# Redesigning a nanobody against a response regulator receiver domain

The starting design was a 118-residue nanobody, modelled against a helical face and the adjoining loops of a response regulator receiver domain-containing protein from Propionibacteriales.

Target: MIRVLVVDDHEFFRDCLVSLVEGSADFEVVGQCADGAEVVEAVAALRAEIVLMDVRMTQVSGIEATAMLHREHPTARVVMLTCEAGDSSRAAARAHGAVGYLVKGSSHDLVLAALRRVALGGTAWPEDLADLGAVPLS

Starting binder: EVQLVESGGGLVQPGGSLTLSCAASGFTSNNVLLAWYRQAPGKKRELVAGVDEDGGANYMDSVKGRFTISRDNAKNSVYLQMNSLRAEDTAVYYCAALDFDEGEKDYWGQGTLVTVSS

Co-folded model of the target and the binder:
């Protein structure tokens, strides 16, 4: 099973995301973080392979945490999951080493498809998910 | 203004069934994650089930196969069908909603008590 760390400061959304990911036979949620400040240590301690990362968090943003992971644990694959649909946030995430970008409100099936693509060594940007026949940004 | 109103709680015997309903009003779109949480005495509140805009559902392990969450977007309602009830299911059940169009603002109902007792 692929080891997933879920990072989001919104408890309700984090609970639902954990439940969704754990419902799949392919993935195990190995931990949860409420802020980007916790992420580098958690990835190391839990040997997380994929990180589902919120962008806006109080102490350390998801963009900052992604940059830190890229330096400290470059084999961890970061997929952003955020309310921000804008090009600037997506470009910043890509520049700092993220391998995917999802908008909150995406269907459960699209989130799982993105995780599977990343688990196989691919990327999960909007252009990648459109190729899977889904409409990722509605 | 968004409001969530639960109904359908009550006293039921082990093995029995109960349907919880939640009337959600004030949402302007269906881009909302709907869920049921529960809180038993002395315990932390826990997610029971969630349902996305497209009807995709998720459940905690202990209720899989016994509980079914559903939503009716035309009525702005969410339901929890609870079958094969056990004493461990005794809790206050809360309807909850997360509105993605409002910057992840969440809303909570007042709760409805479910008691499973012989």
């Amino acid at each position: 099973m692929i080891r997933v760390l879920v990072v989001d400061d919104h408890e309700f959304f984090r609970d639902c995301l954990v439940s969704l990911v754990e419902g799949s036979a392919d993935f195990e949620v190995v931990g949860q973080c409420a802020d980007g400040a916790e992420v580098v240590e958690a990835v190391a301690a839990l040997r997380a392979e994929i990180v589902l990362m919120d962008v806006r968090m109080t102490q350390v943003s998801g963009i900052e945490a992604t940059a830190m992971l890229h330096r400290e644990h470059p084999t961890a694959r970061v997929v952003m999951l955020t309310c921000e649909a804008g090009d600037s946030s997506r470009a910043a995430a890509r520049a700092h080493g993220a391998v995917g970008y999802l908008v909150k409100g995406s269907s459960h099936d699209l989130v799982l498809a993105a995780l599977r693509r990343v688990a196989l060594g691919g990327t999960a940007w909007p252009e990648d998910l459109a190729d899977l026949g889904a409409v990722p940004l509605s | 203004e968004v409001q969530l109103v639960e109904s359908g709680g009550g006293l039921v015997q082990p093995g029995g069934s109960l349907t919880l309903s939640c009337a959600a009003s004030g949402f302007t779109s269906n881009n909302v994650l709907l869920a049921w949480y529960r809180q038993a005495p002395g315990k932390k509140r826990e997610l029971v089930a969630g349902v996305d805009e497209d009807g995709g559902a998720n459940y905690m392990d202990s209720v899989k196969g016994r509980f079914t969450i559903s939503r009716d977007n035309a009525k702005n309602s969410v339901y929890l069908q609870m079958n094969s009830l056990r004493a461990e299911d005794t809790a206050v059940y809360y309807c909850a909603a997360l509105d993605f169009d409002e910057g992840e603002k969440d809303y909570w109902g007042q709760g409805t008590l479910v008691t499973v007792s012989s």

Numbering runs sequentially along each chain and follows no antibody scheme. The binder's A35, Y37, A96, L98 and D106 surrounded target F12, while its L33 and L47 lay against target C16. Binder Y37, N58 and D52 made hydrogen bonds to target D15, S19 and the H108 backbone, respectively. From CDR3, F100 and E104 reached target K104. All structures and binding outcomes here are computer predictions, and none was measured.

Each round altered the parent sequence, meaning the best design up to that point.

1. The binder changes A57L and Y59K in CDR2, with L98I in CDR3, came out far behind in the prediction. A57 and Y59 had only grazed the target, whereas L98 had rested against target H10, F12 and F13. Isoleucine branches closer to the backbone and may have fitted poorly there, but the variant could not be placed reliably and no single change could be blamed.

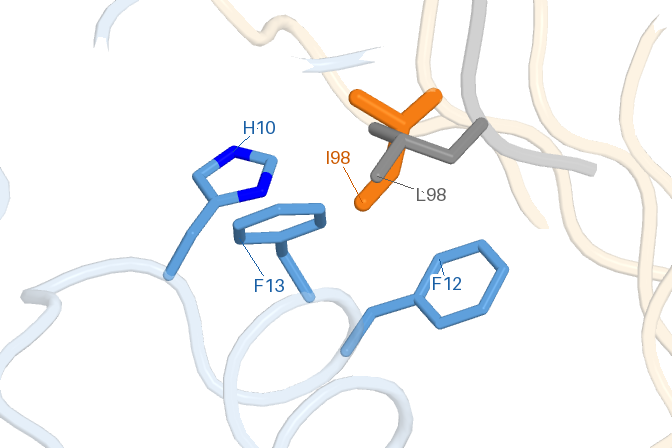
L98I beside target H10, F12 and F13, with the old side chain gray, the new one orange and target residues blue. In every panel, a dashed line is a polar contact in that particular model; some don't hold up in repeat predictions, and the text doesn't count them.

2. With D54Y, A96S and F100D, the modelled interface deteriorated sharply. Binder D54 had scarcely reached target S107, but A96 had touched target F12, and F100 had covered target F13, K104 and G105. No dependable binding position emerged. Making two nonpolar contacts polar was a plausible cause, although the bulky tyrosine could also have contributed.

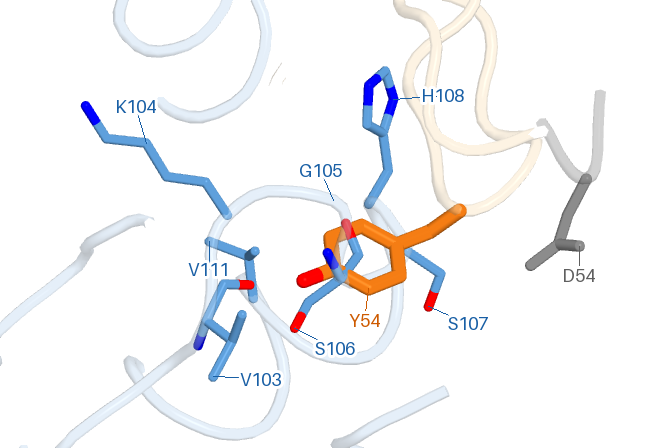
D54Y laid onto the earlier pose, near target S106, S107 and H108.

3. Pairing L98V with D106G put the variant well behind its parent sequence in the prediction. Both original CDR3 residues had lain against target H10 and F12. Valine is shorter than leucine and glycine has no side chain, so lost packing or a looser loop might explain why the complex became uncertain.

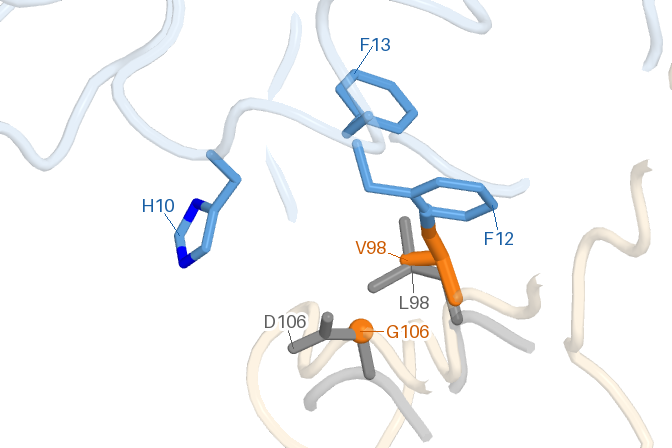
L98V and D106G with target H10, F12 and F13.

4. L33I, G56N and D106S together made the modelled interface deteriorate greatly. Binder L33 had met target C16, G56 had brushed target H108, and D106 had leaned on target H10 and F12. Without a credible structure for the variant, the three effects could not be separated.

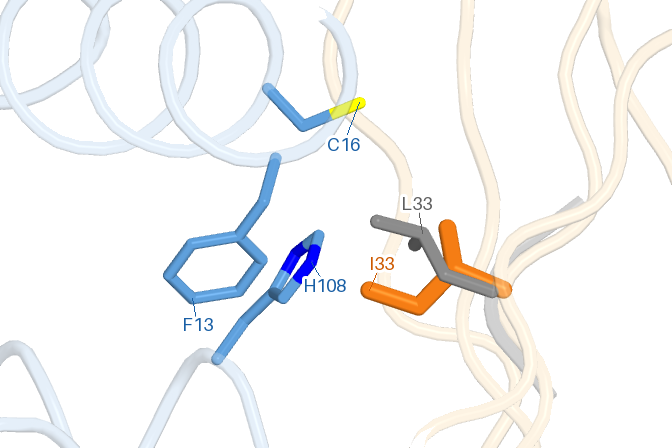
L33I superimposed on the earlier pose, with target F13, C16 and H108.

5. The single CDR1 change L34A improved the modelled interface and was carried forward. Neither side chain made lasting contact with the target, so contacts did not explain the gain. This position usually points into a nanobody's core, and a smaller residue may have shifted its neighbours, L33 and A35.

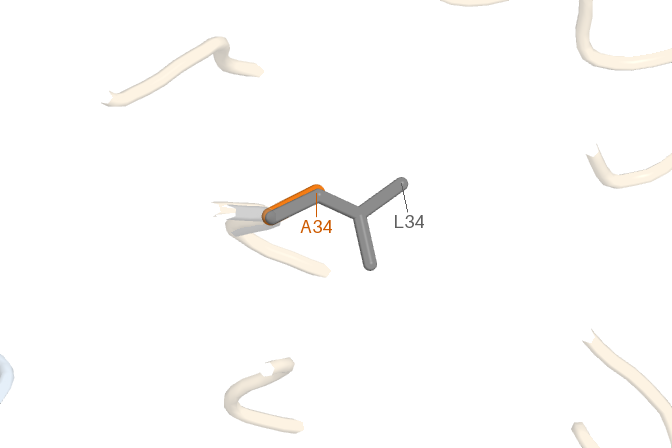
L34A, with no target residue close enough to draw.

6. E104K, in CDR3, fell far behind the new parent sequence in the prediction. The glutamate had formed a salt bridge with target K104 and touched target C83, while lying near the acidic target residues D8 and D54. Lysine kept the backbone hydrogen bond to target H10, formed salt bridges with target D9 and D54, and bonded to the backbone of target R56. However, it left C83 and put a positive charge near target K104. In this patch of mixed charge, the losses may have outweighed the new bonds.

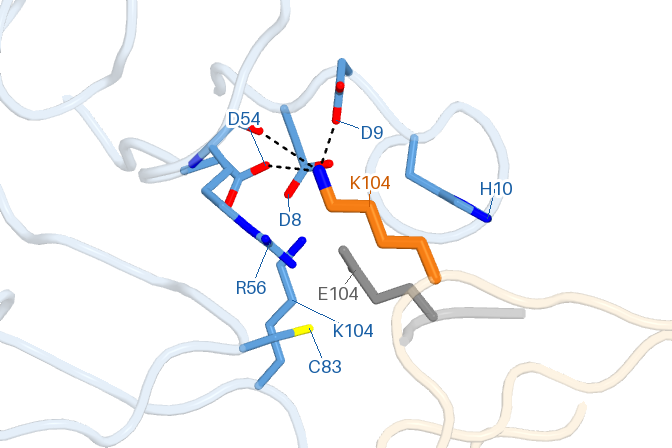
E104K among target D8, D9, H10, D54, R56, C83 and K104.

7. Under L98D alone, the modelled interface deteriorated severely. The leucine's contacts with target H10, F12 and F13 gave way to an unresolved complex. A short, charged side chain is costly to remove from water and probably made a poor partner for those rings.

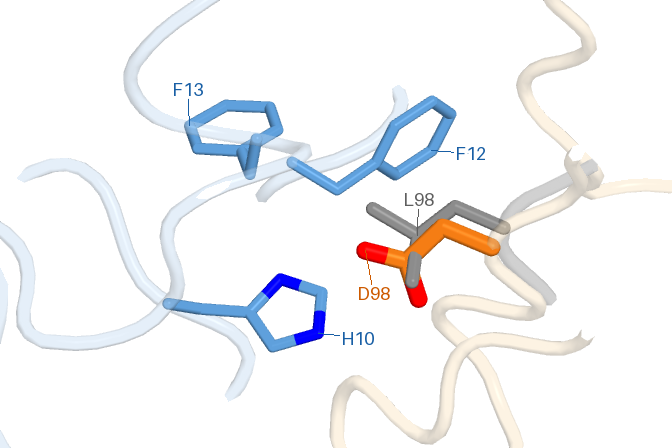
L98D facing target H10, F12 and F13.

8. N58I, A96V and E104K finished about level in the prediction, and the parent sequence stayed. Binder I58 exchanged a hydrogen bond to target S19 for packing along target C16, S19 and L20. V96 still touched target F12, which gained binder L33 as a neighbour and lost binder D106. The lysine behaved as in round 6, so the other two changes apparently offset its cost.

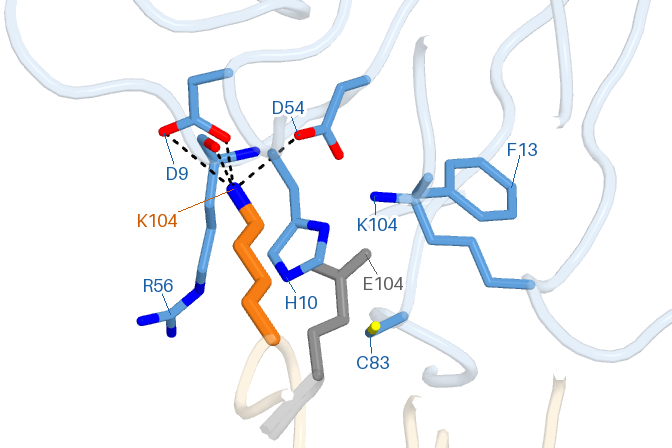
E104K near target D9, H10, D54, R56 and K104.

9. The charge reversal D106K came out a long way behind in the prediction. Aspartate had sat against target H10 and F12, and with lysine the binder had no trustworthy placement. Either the greater length or the opposite charge could have disturbed this end of CDR3.

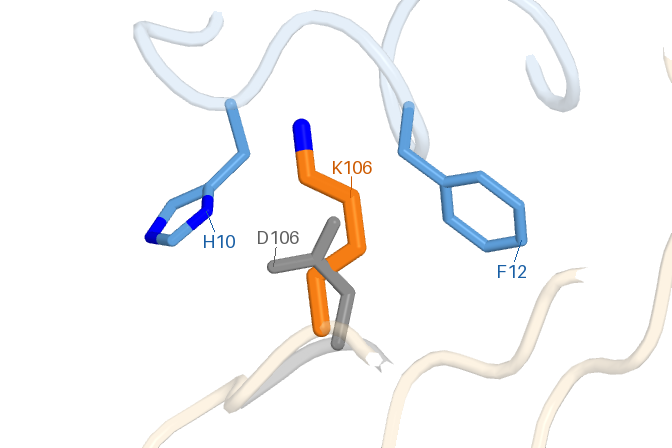
D106K next to target H10 and F12.

10. When L98D and E104K were combined, the modelled interface deteriorated heavily. Each had been costly alone, and together they yielded no reliable complex. Nothing suggested that lysine could compensate for losing the leucine against target H10, F12 and F13.

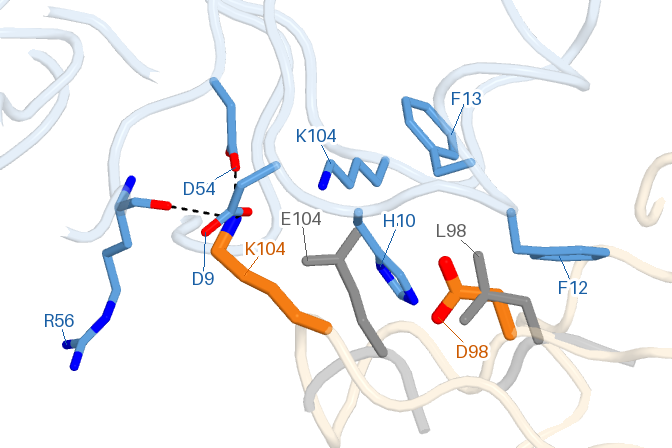
E104K and L98D with target D9, H10, F12, F13 and K104.

11. N58I, L98D and E104K left the design far behind in the prediction. Its placement was too uncertain to show whether I58 reached target C16 and L20. Aspartate at binder position 98 was the likeliest cause, having produced the same uncertainty by itself.

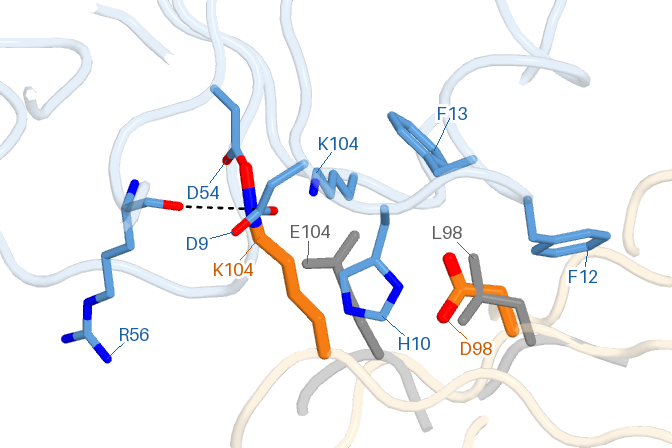
E104K and L98D amid target H10, F12, F13, D54 and R56.

12. On its own, A96V caused a large deterioration of the modelled interface. Valine touched target F12 as alanine had, while binder Y59 lost a backbone hydrogen bond to target S19. The extra bulk may have nudged the binder out of position in this sequence context.

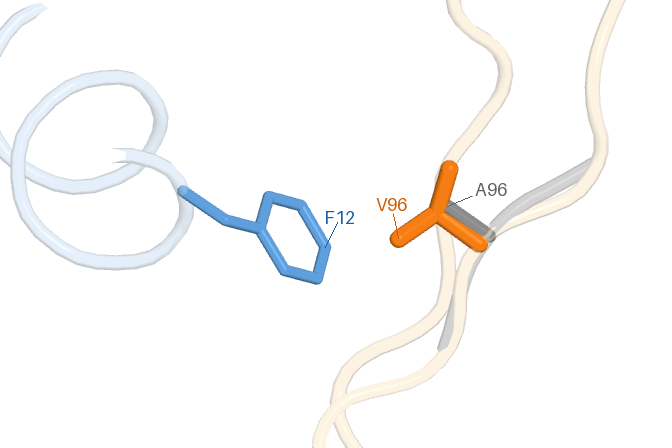
A96V beside target F12.

13. N58I with A96V came out ahead in the prediction, and both joined the parent sequence. Isoleucine gave up the hydrogen bond to target S19 but kept packing against target S19 and H108 and added C16 and L20. Target F12 again gained binder L33 and lost binder D106. Comparison with round 12 isolated N58I as helpful alongside V96, probably because a hydrophobic side chain suited this stretch of helix. Whether valine itself helped remained unknown.

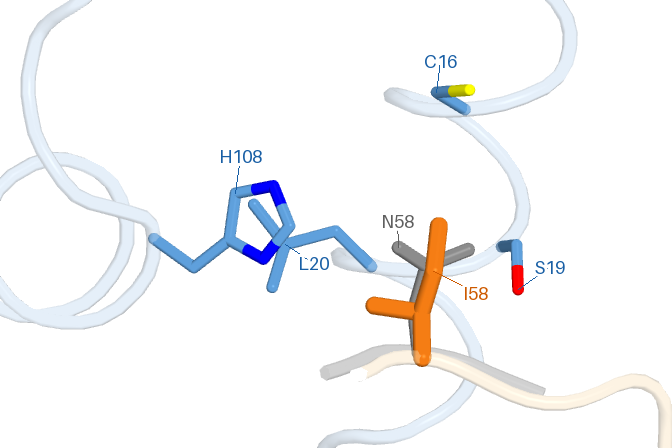
N58I with target C16, S19, L20 and H108.

14. After A35E and D52Q, the modelled interface deteriorated markedly. Binder A35 had adjoined target F12, and D52 had bonded to the backbone of target H108. The variant had no convincing arrangement on the target. A larger, charged residue beside F12 was the more obvious suspect, though neither change was tested alone.

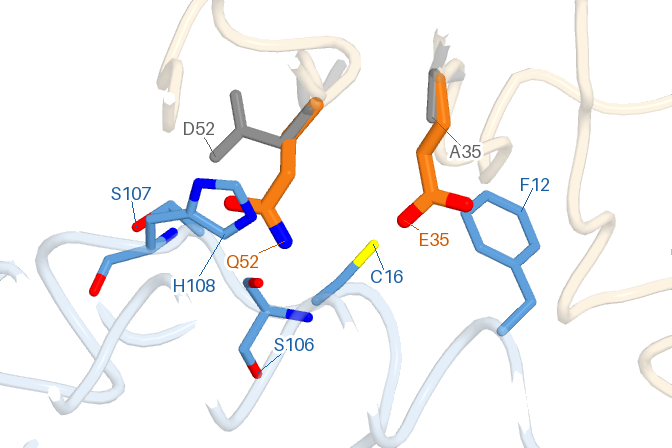
D52Q and A35E laid onto the earlier pose, with target F12, C16, S106, S107 and H108.

15. The CDR2 pair D52L and Y59K ended far behind in the prediction. Leucine touched target S107 and H108 but could not replace the aspartate's hydrogen bond, and binder G56 also lost its backbone bond to H108. Position 59 remained at the fringe of target S19, while F100 gained contact with target C83. The result suggested that this target loop favored a polar partner, although Y59K could have shared the blame.

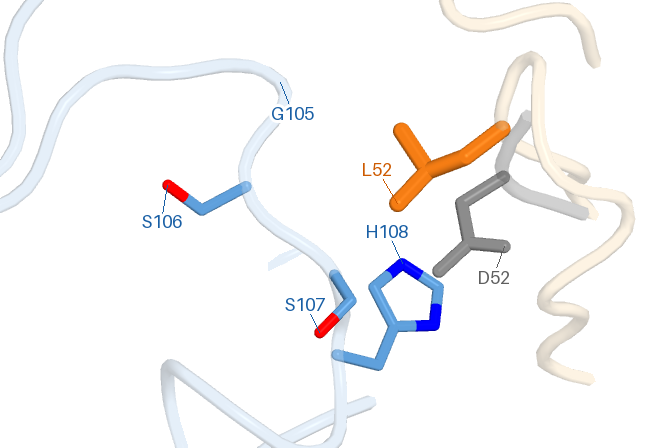
D52L alongside target G105, S106, S107 and H108.

16. D101R, in CDR3, made the modelled interface deteriorate steeply. Neither residue consistently touched the target, though binder L33 lost its contact with target F12. Direct contacts offered little explanation, and an indirect effect on loop shape or charge was possible.

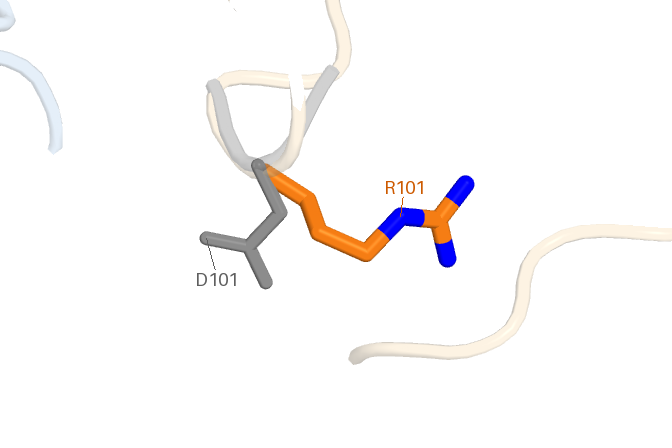
D101R, with no target residue near enough to show.

17. D52H, A97W and L98Y came out behind by a wide margin in the prediction. Histidine bonded to the backbone of target G105 and S106, tryptophan hardly reached target F12, and tyrosine retained the leucine's partners. Binder R45 gained a salt bridge to target E11 and D106 a hydrogen bond to target H10, while L33 lost target F13. These contacts did not explain the size of the drop; the larger rings may have strained CDR3.

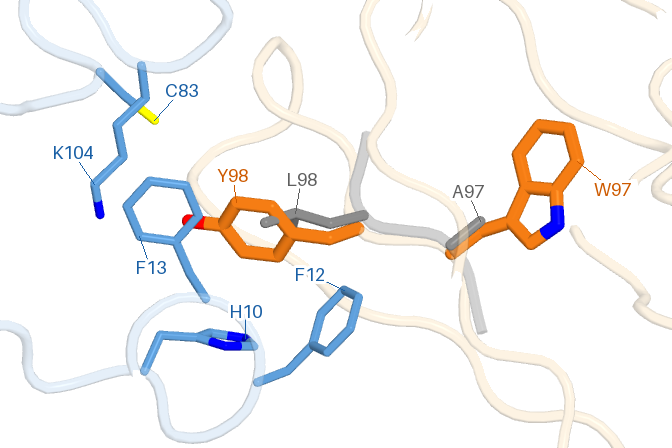
L98Y and A97W near target H10, F12, F13, C83 and K104.

18. With V32Y, D52Q and E104K, the modelled interface improved, and all three were kept. Binder position 32 remained without steady contact. Glutamine moved the hydrogen bond at position 52 from the backbone of target H108 to that of S106. Lysine paired with target D9, kept the bond to target H10 and engaged target R56, now without lying close to target K104. Binder Y37 lost packing against target D15, and G56 lost its bond to target H108. Reduced repulsion might explain why E104K was tolerated here, but no change could be credited individually.

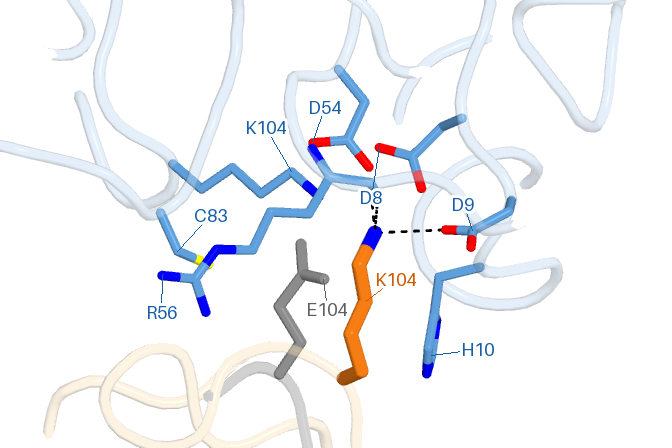
E104K with target D9, H10, R56, C83 and K104.

The design from round 18 was the best overall and stood far ahead of the start in the prediction. It carried V32Y, L34A, D52Q, N58I, A96V and E104K.

Final binder: EVQLVESGGGLVQPGGSLTLSCAASGFTSNNYLAAWYRQAPGKKRELVAGVQEDGGAIYMDSVKGRFTISRDNAKNSVYLQMNSLRAEDTAVYYCVALDFDEGKKDYWGQGTLVTVSS

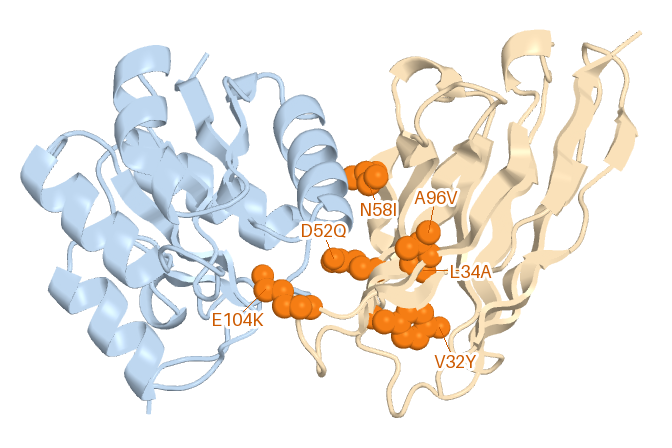
The final complex, with the target pale blue, the binder pale orange and the changed side chains as orange spheres.

For this target, the predictions favored a largely hydrophobic cradle around target F12 and F13, built from binder L33, A35, Y37, V96, L98 and F100. Every variant that replaced L98 or the nearby D106 fell far behind, and valine at 96 was tolerated only alongside I58. Along the target helix bearing C16 and L20, they favored a nonpolar side chain at binder position 58, with L47 also covering C16.

Around that centre they favored polar partners: a hydrogen-bonding residue at binder position 52 for the target backbone from S106 to H108, Y37 for target D15, and R45 for target E11. Lysine at binder position 104 could pair with target D9 but appeared costly when close to target K104. The predictions argued against adding charge within the cradle or crowding CDR3 with several large rings, and they were sensitive to binder positions 34 and 101 even though neither steadily touched the target.